# A minibinder against a Microbacterium cupin protein

Our starting design is a 64-residue minibinder that lays two helices and their connecting loop across the strands and loops of its target, an (S)-ureidoglycine aminohydrolase cupin domain-containing protein from Microbacterium.

Here is the target: MTAPVRPVHLPGPAALPLGPATVRADALTEGFREAEREDHLDLLNGLEVGVWEGTAGRFPARRDGYSEVCQILGGRATLHTDGGEPVELRAGDTIVMPTGWSGRWELHEPLRKLYVIVHDRRSPRGESSEVP

And here is the starting binder: GPLSPEEQEKQRDLAIIRDFLAHRKEQLAEAEAAISNGTPGINQLRVNRLRRVIKAYEEVLAAN

Predicted structure:
Amino acid sequence: MTAPVRPVHLPGPAALPLGPATVRADALTEGFREAEREDHLDLLNGLEVGVWEGTAGRFPARRDGYSEVCQILGGRATLHTDGGEPVELRAGDTIVMPTGWSGRWELHEPLRKLYVIVHDRRSPRGESSEVP
Amino acid sequence: GPLSPEEQEKQRDLAIIRDFLAHRKEQLAEAEAAISNGTPGINQLRVNRLRRVIKAYEEVLAAN
């Protein structure tokens, strides 16, 4: 008999403790700090769920080989897309950065987000052994 | 084939796991090179996450 599949519960993610804060070396704001916790890894489906927090500041970002859904739990930011229009974000908002997105986050105050990362599947050639 | 339906599903799942693992290893190599070259948008937090995820994939494969 196998154990039942269980849900993963993030009670009150706006207040969950995170890992150690670290300085982000590529930030455009000196001393920008970020922290995260990883709550779920679904290895078969390439899914990651967790919580991230950053201090006020700006940093470049990109999503190479994955897309990311972010639910803003607290704070305010402007998301700048390379070659596109900025998006203003606040608590309660959801934003999706699809695979290939690149740009810059500008946090106007400390910001916390729930994130869901979905990794791209390999190209059809790399997945030729897929079930028919 | 001669494999049971359950065994066929397990082998399909392991193939998917190996494929994702290979891709994560490629991403890690690229990220480590990018940090060394000062490429914007790549940082140590991402490298650390990739290493943890790779370890998790490897543990699943070692157990099966």
């Amino acid at each position: 008999m196998t154990a039942p599949v269980r849900p993963v519960h993030l009670p009150g993610p706006a207040a969950l403790p995170l890992g150690p804060a670290t300085v982000r070396a590529d930030a455009l704001t000196e001393g920008f700090r970020e922290a995260e916790r990883e709550d779920h890894l679904d290895l078969l489906n390439g899914l990651e769920v967790g919580v991230w927090e950053g201090t006020a500041g700006r940093f470049p970002a990109r999503r190479d080989g994955y897309s990311e859904v972010c639910q803003i739990l607290g704070g305010r930011a402007t998301l700048h897309t390379d070659g596109g229009e900025p998006v203003e974000l606040r608590a309660g908002d959801t934003i999706v950065m699809p695979t290939g997105w690149s740009g810059r986050w500008e946090l106007h105050e400390p910001l916390r987000k729930l994130y869901v990362i979905v990794h791209d599947r390999r190209s059809p050639r790399g997945e030729s052994s897929e079930v028919p | 084939g001669p494999l049971s339906p359950e065994e066929q599903e397990k082998q399909r799942d392991l193939a998917i796991i190996r494929d994702f693992l290979a891709h994560r290893k490629e991403q890690l190599a690229e990220a480590e090179a990018a940090i060394s070259n000062g490429t914007p948008g790549i940082n140590q937090l991402r490298v650390n996450r990739l290493r943890r995820v790779i370890k998790a994939y490897e543990e699943v494969l070692a157990a099966n």

The structures and binding effects we discuss, however plausible, are computed and not measured.

The binder's first helix rests D13, I16, I17 and F20 against target L44, and its D19 and E26 form salt bridges with target R122. The connecting loop uses its backbone to hydrogen bond with target D26. On the second helix, R49 and R52 pair with the target's acidic E36 and E38, while V53, A56 and Y57 cover target L41 and L43. We compare each variant with the current lead, initially this design.

1. After N43->S, the binder is predicted to bind more tightly. The asparagine in this loop position lies against target R24. Serine keeps that contact and adds a hydrogen bond to target E34, and binder R49 also gains one to target Y115. The short side chain seems to place its hydroxyl well for the carboxylate, and we carry S43 forward.

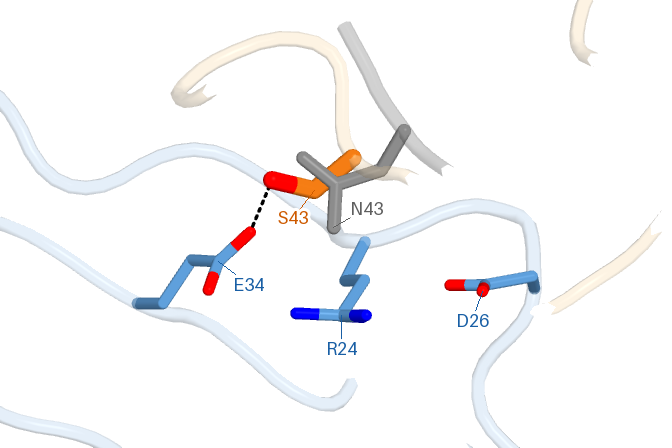
N43->S, with the old side chain in gray, the new one in orange, and target R24, D26 and E34 in blue. The close-ups each come from a single predicted structure, whose polar contacts are dashed; the text counts only contacts that most of the models share.

2. Versus the current lead, the Y57->A variant is expected to be the stronger binder. Tyrosine, on the second helix, touches target L43 and hydrogen bonds to its backbone; alanine keeps only the touch. Meanwhile binder F20 shifts onto target L43, away from L44, N45 and R121, and binder R46 gains a hydrogen bond to the backbone of target D64. Removing the ring may let the helices settle differently. A57 joins the lead.

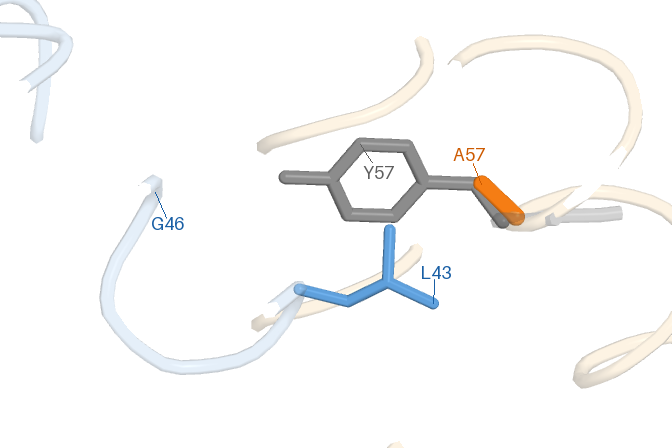
Y57->A beside target L43 and G46.

3. When R49->A and A57->Y are introduced together, the complex is predicted to be about as tight as before. Position 49 gives up its salt bridges to target E36 and E48, while the tyrosine recovers its bond to the backbone of target L43. We might expect a loss, and the contacts do not fully explain its absence, though binder R46 may compensate by pairing with target E48. We keep neither mutation.

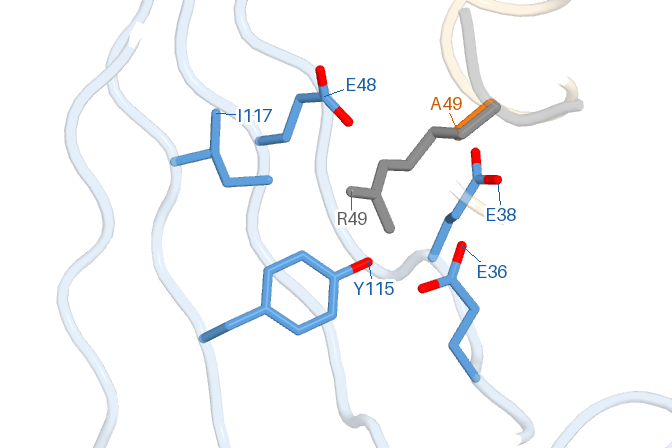
R49->A with target E36, E38, E48, Y115 and I117.

4. After L45->R, the binder is expected to bind about as before. Leucine, early in the second helix, lies along target E34, A35 and E36. Arginine does too, adding salt bridges to both glutamates and hydrogen bonds to target T22 and the E34 backbone. But hydrogen bonds to target D26, R62 and D64 disappear elsewhere, so gains and losses may cancel. L45 stays.

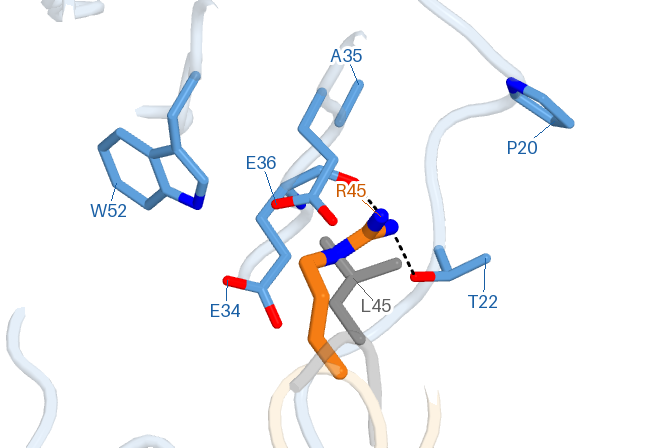
L45->R among target T22, E34, A35 and E36.

5. Against the current lead, the T39->L variant is predicted to be about as good a binder. This loop threonine only grazes target R62, and leucine makes no lasting contact at all. The extra hydrophobic surface apparently has nothing to cover, and the lead is unchanged.

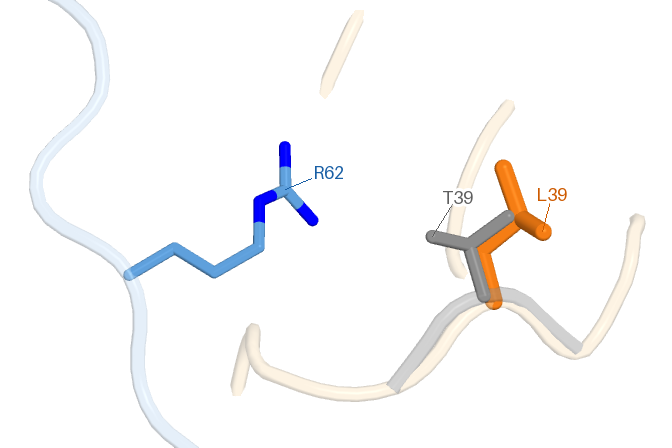
T39->L near target R62.

6. With Q11->M, the modelled complex is essentially no different in strength. Neither side chain engages the target from this spot on the first helix, which probably explains why trading a polar group for a nonpolar one matters so little. We keep Q11.

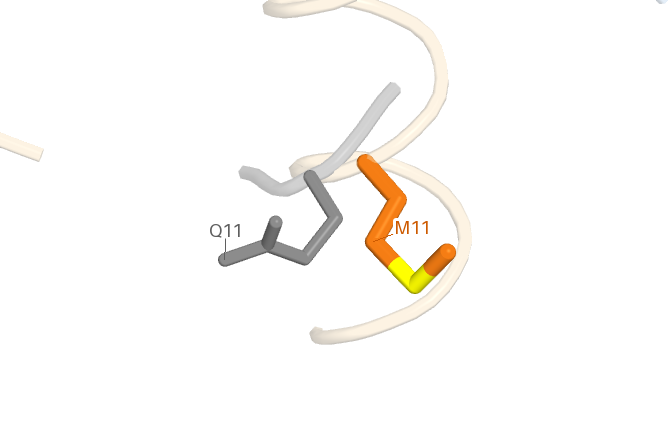
Q11->M, with no target residue near enough to be drawn.

7. After A15->L, predicted binding is much the same. Here again, neither first-helix residue is in steady contact with the target. Elsewhere, a hydrogen bond to target Y115 appears and those to target H119 and D64 drop out, with no evident net effect. The lead retains alanine.

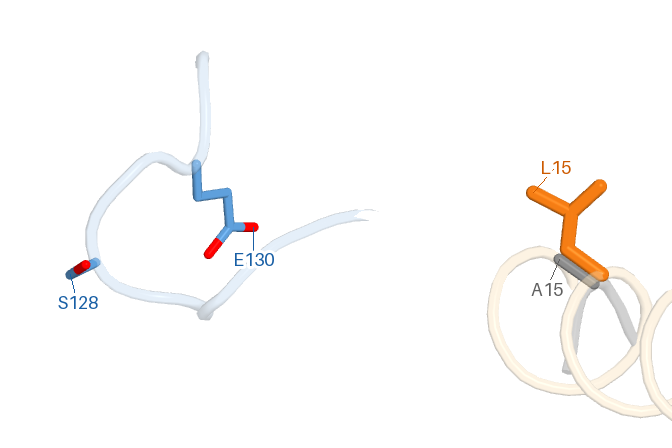
A15->L with target S128 and E130.

8. Versus the current lead, the variant carrying I17->M and A57->I is expected to be a far weaker binder. On the first helix, I17 touches both target L43 and L44, whereas methionine touches only L44. Isoleucine at 57 still meets target L43, as binder A56 now does, but binder V60 loses that contact and binder R24 loses its hydrogen bond to target H119. The fit around target L43 may be disturbed, although we cannot assign the damage to either mutation alone. Both are set aside.

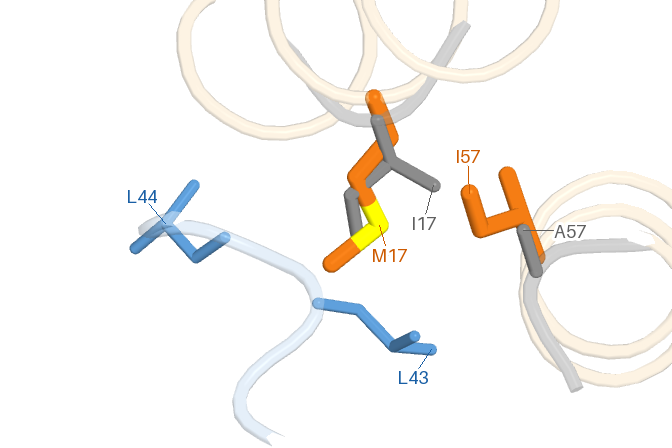
I17->M and A57->I around target L43 and L44.

9. When D13->Y is introduced, the complex is predicted to be weaker. Aspartate and tyrosine both rest on target L44 from the first helix. Binder D19 gains a salt bridge to target R122, and binder R46 loses its bond to target D64, but that bond also vanishes in neutral variants. The contacts leave this result unexplained, and we keep D13.

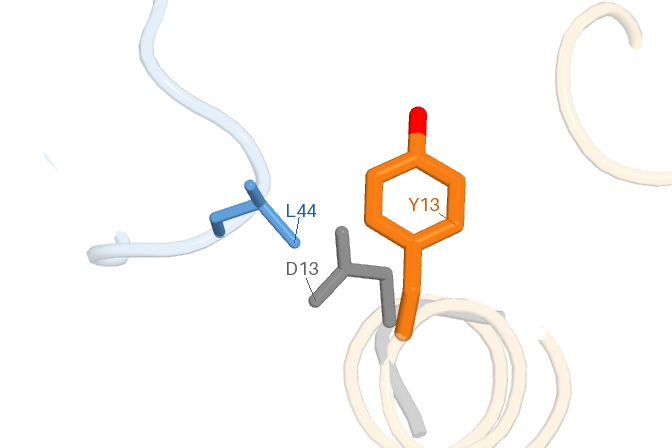
D13->Y next to target L44.

10. After A57->G, the binder is expected to hold on about as well as before. Alanine's methyl group sits against target L43, which glycine hardly reaches. That suggests this small contact contributes little in itself. Alanine remains in the lead.

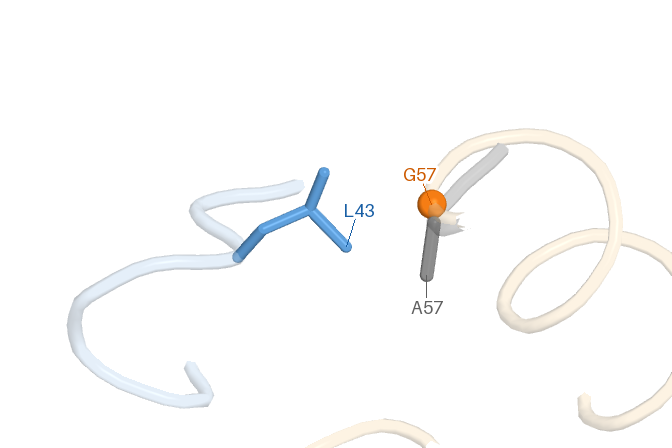
A57->G next to target L43.

11. Compared with the current lead, the I42->N variant has much the same computed binding strength. The loop loses isoleucine's contact with target R62 but keeps the hydrogen bond from this residue's backbone to target D26. A backbone bond needs no particular side chain, which may explain the tolerance. I42 stays.

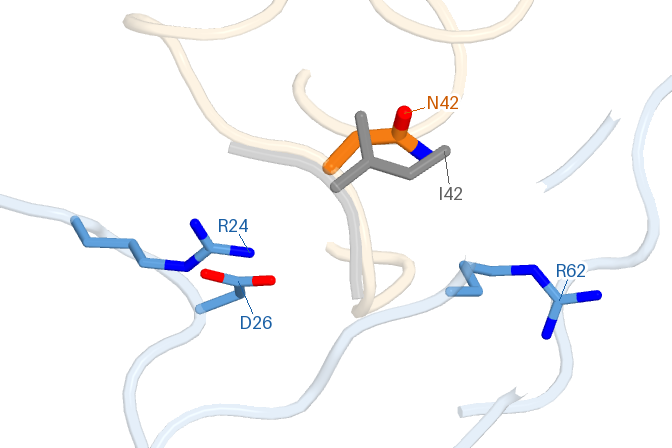
I42->N with target R24, D26 and R62.

12. With S43->T, we get a complex that is predicted to be weaker. Threonine still lies against target R24, but serine's hydrogen bond to target E34 is gone, as are the loop's backbone bonds to target D26 and R62. Both residues offer a hydroxyl, so the added methyl group plausibly turns it away or crowds the loop. We keep serine, the only residue tried here that bonds to target E34.

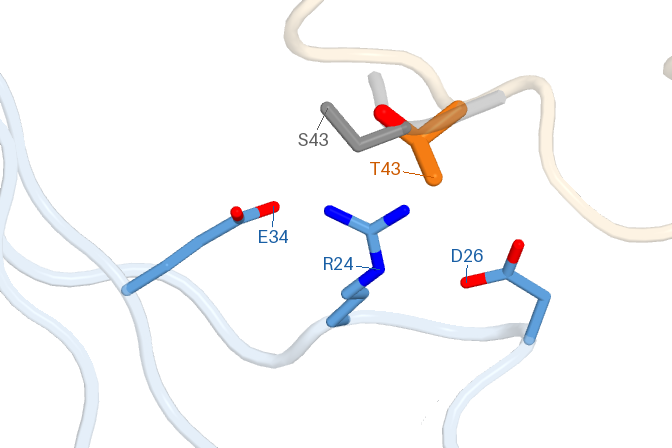
S43->T with target R24, D26 and E34.

13. After F20->S, the binder is expected to bind much as before. From the first helix, phenylalanine spans target L43, G46 and H119, while serine scarcely brushes L43. Losing so much surface at no apparent cost is hard to explain, though a new salt bridge from binder R52 to target E36 may help. The lead keeps F20.

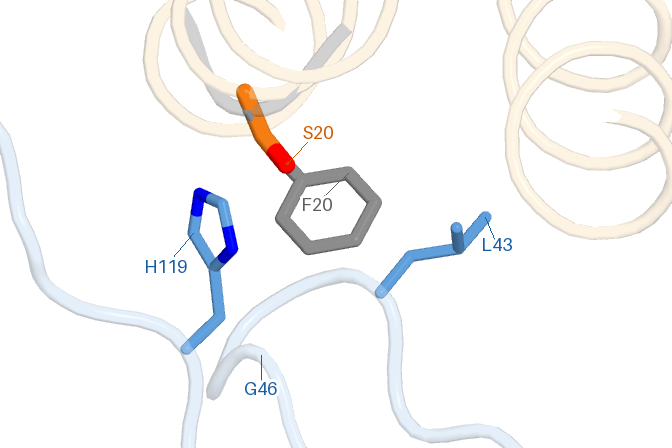
F20->S facing target L43, G46 and H119.

14. Versus the current lead, the R46->Y variant is modelled as a similarly good binder. On the second helix, arginine leans on target Y66 and hydrogen bonds to the backbone of target D64. Tyrosine preserves only the Y66 contact, another hint that the D64 bond is dispensable. We stay with R46.

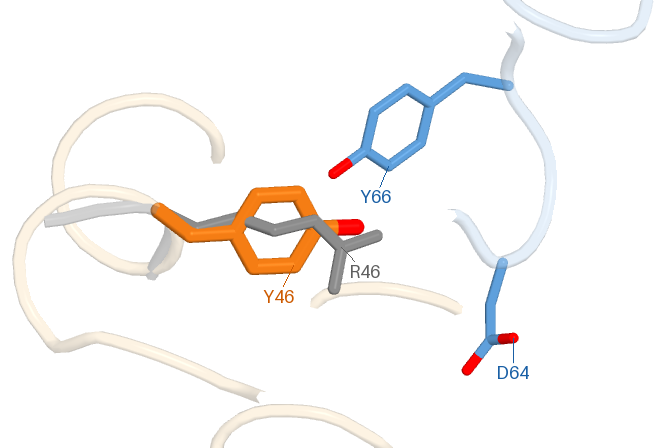
R46->Y beside target D64 and Y66.

15. When R24->L is introduced into the binder's first helix, the complex is predicted to be tighter. Arginine touches target H119 and hydrogen bonds to it, whereas leucine makes only glancing contact. The neighboring binder H23 now takes over both interactions and also meets target G65. The benefit may therefore be indirect, with the long, charged side chain making way for a better-placed partner. We carry L24 forward.

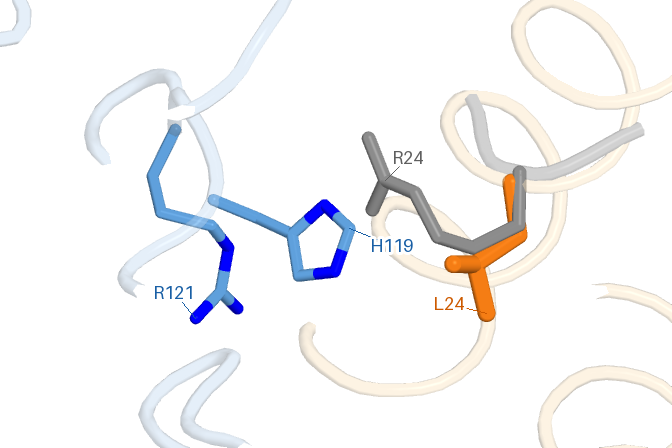
Binder R24->L near target H119 and R121.

16. After I42->V, computed binding is essentially unchanged. Like asparagine before it, valine loses the contact with target R62 and preserves the backbone bond to target D26. With both a polar and a smaller nonpolar residue tolerated, this side chain appears to matter little. The lead stands.

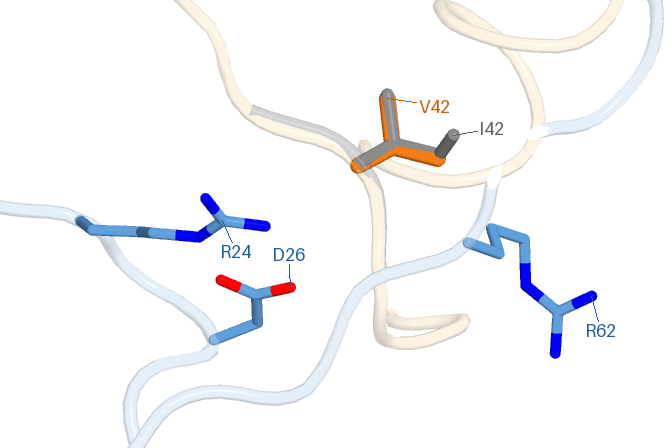
I42->V with target R24, D26 and R62.

17. Against the current lead, the R49->Y variant is predicted to be the weaker binder. Arginine forms salt bridges with target E36 and E48; tyrosine touches target E38 and E48 but has no charge to offer. Lost charge may be only part of the story, since the earlier variant containing alanine here held level. There, binder R46 paired with target E48; here it does not, and it also leaves target Y66. A bulky ring may cover the acidic patch while preventing such compensation. We keep R49.

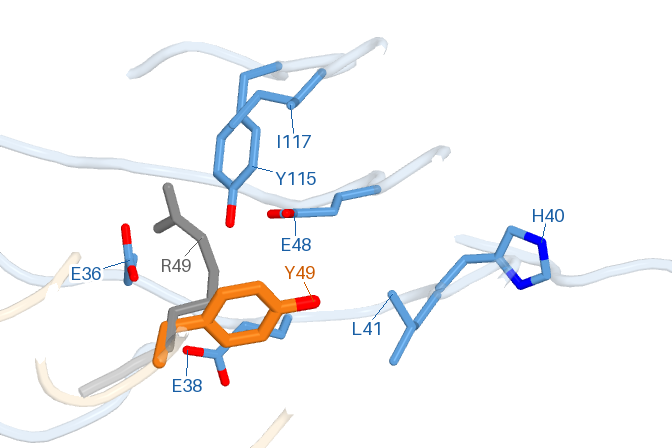
R49->Y among target E36, E38, E48 and their neighbors.

18. When E26->F and V53->A are introduced together, the modelled complex is tighter. In the current lead, binder E26 has no steady partner, but phenylalanine reaches from the first helix to target P124 and R125. Proline rings and arginine side chains both offer good surfaces for an aromatic group. On the second helix, alanine maintains valine's contact with target L41, while the binder's P40 and I42 lose backbone bonds to the target. The new ring contact is a plausible source of the gain, but neither mutation is tested alone. We carry both forward.

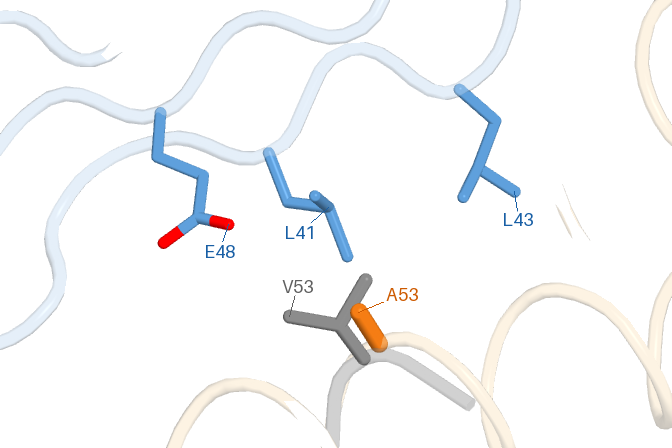
V53->A with target L41, L43 and E48.

That last variant is the best of the series. It combines R24->L, E26->F, N43->S, V53->A and Y57->A, has a confidently modelled interface, and is predicted to bind far better than the starting design.

Here is its sequence: GPLSPEEQEKQRDLAIIRDFLAHLKFQLAEAEAAISNGTPGISQLRVNRLRRAIKAAEEVLAAN

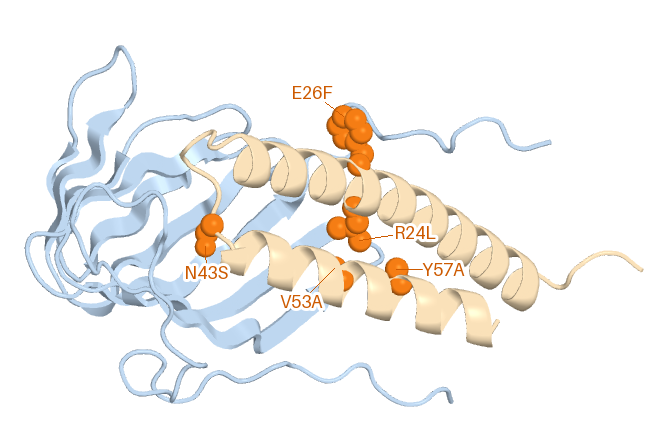
The whole final complex, with the target in pale blue, the binder in pale orange, and side chains that differ from the start as orange spheres.

So what does this target want from a binder? The predictions favor a close, mostly nonpolar fit over its leucines: binder I16 and I17 on target L44, I17 and a small residue at 57 on target L43, and A53 on target L41. Further along the first helix, they favor leucine at 24, with H23 bonding to target H119, and phenylalanine at 26 against target P124 and R125, at least when paired with A53.

In the loop, they favor serine at 43, bonded to target E34, while the nearby backbone engages target D26 and R62. On the second helix, arginines at 49 and 52 complement target E36, E38 and E48. Binder positions 20, 42, 45 and 46 touch the target but tolerate the replacements tried, and extra hydrophobicity at 11, 15 or 39 brings no predicted gain.

The predictions argue against tyrosine at 13 or 49, threonine at 43 and, most strongly, methionine at 17 combined with isoleucine at 57.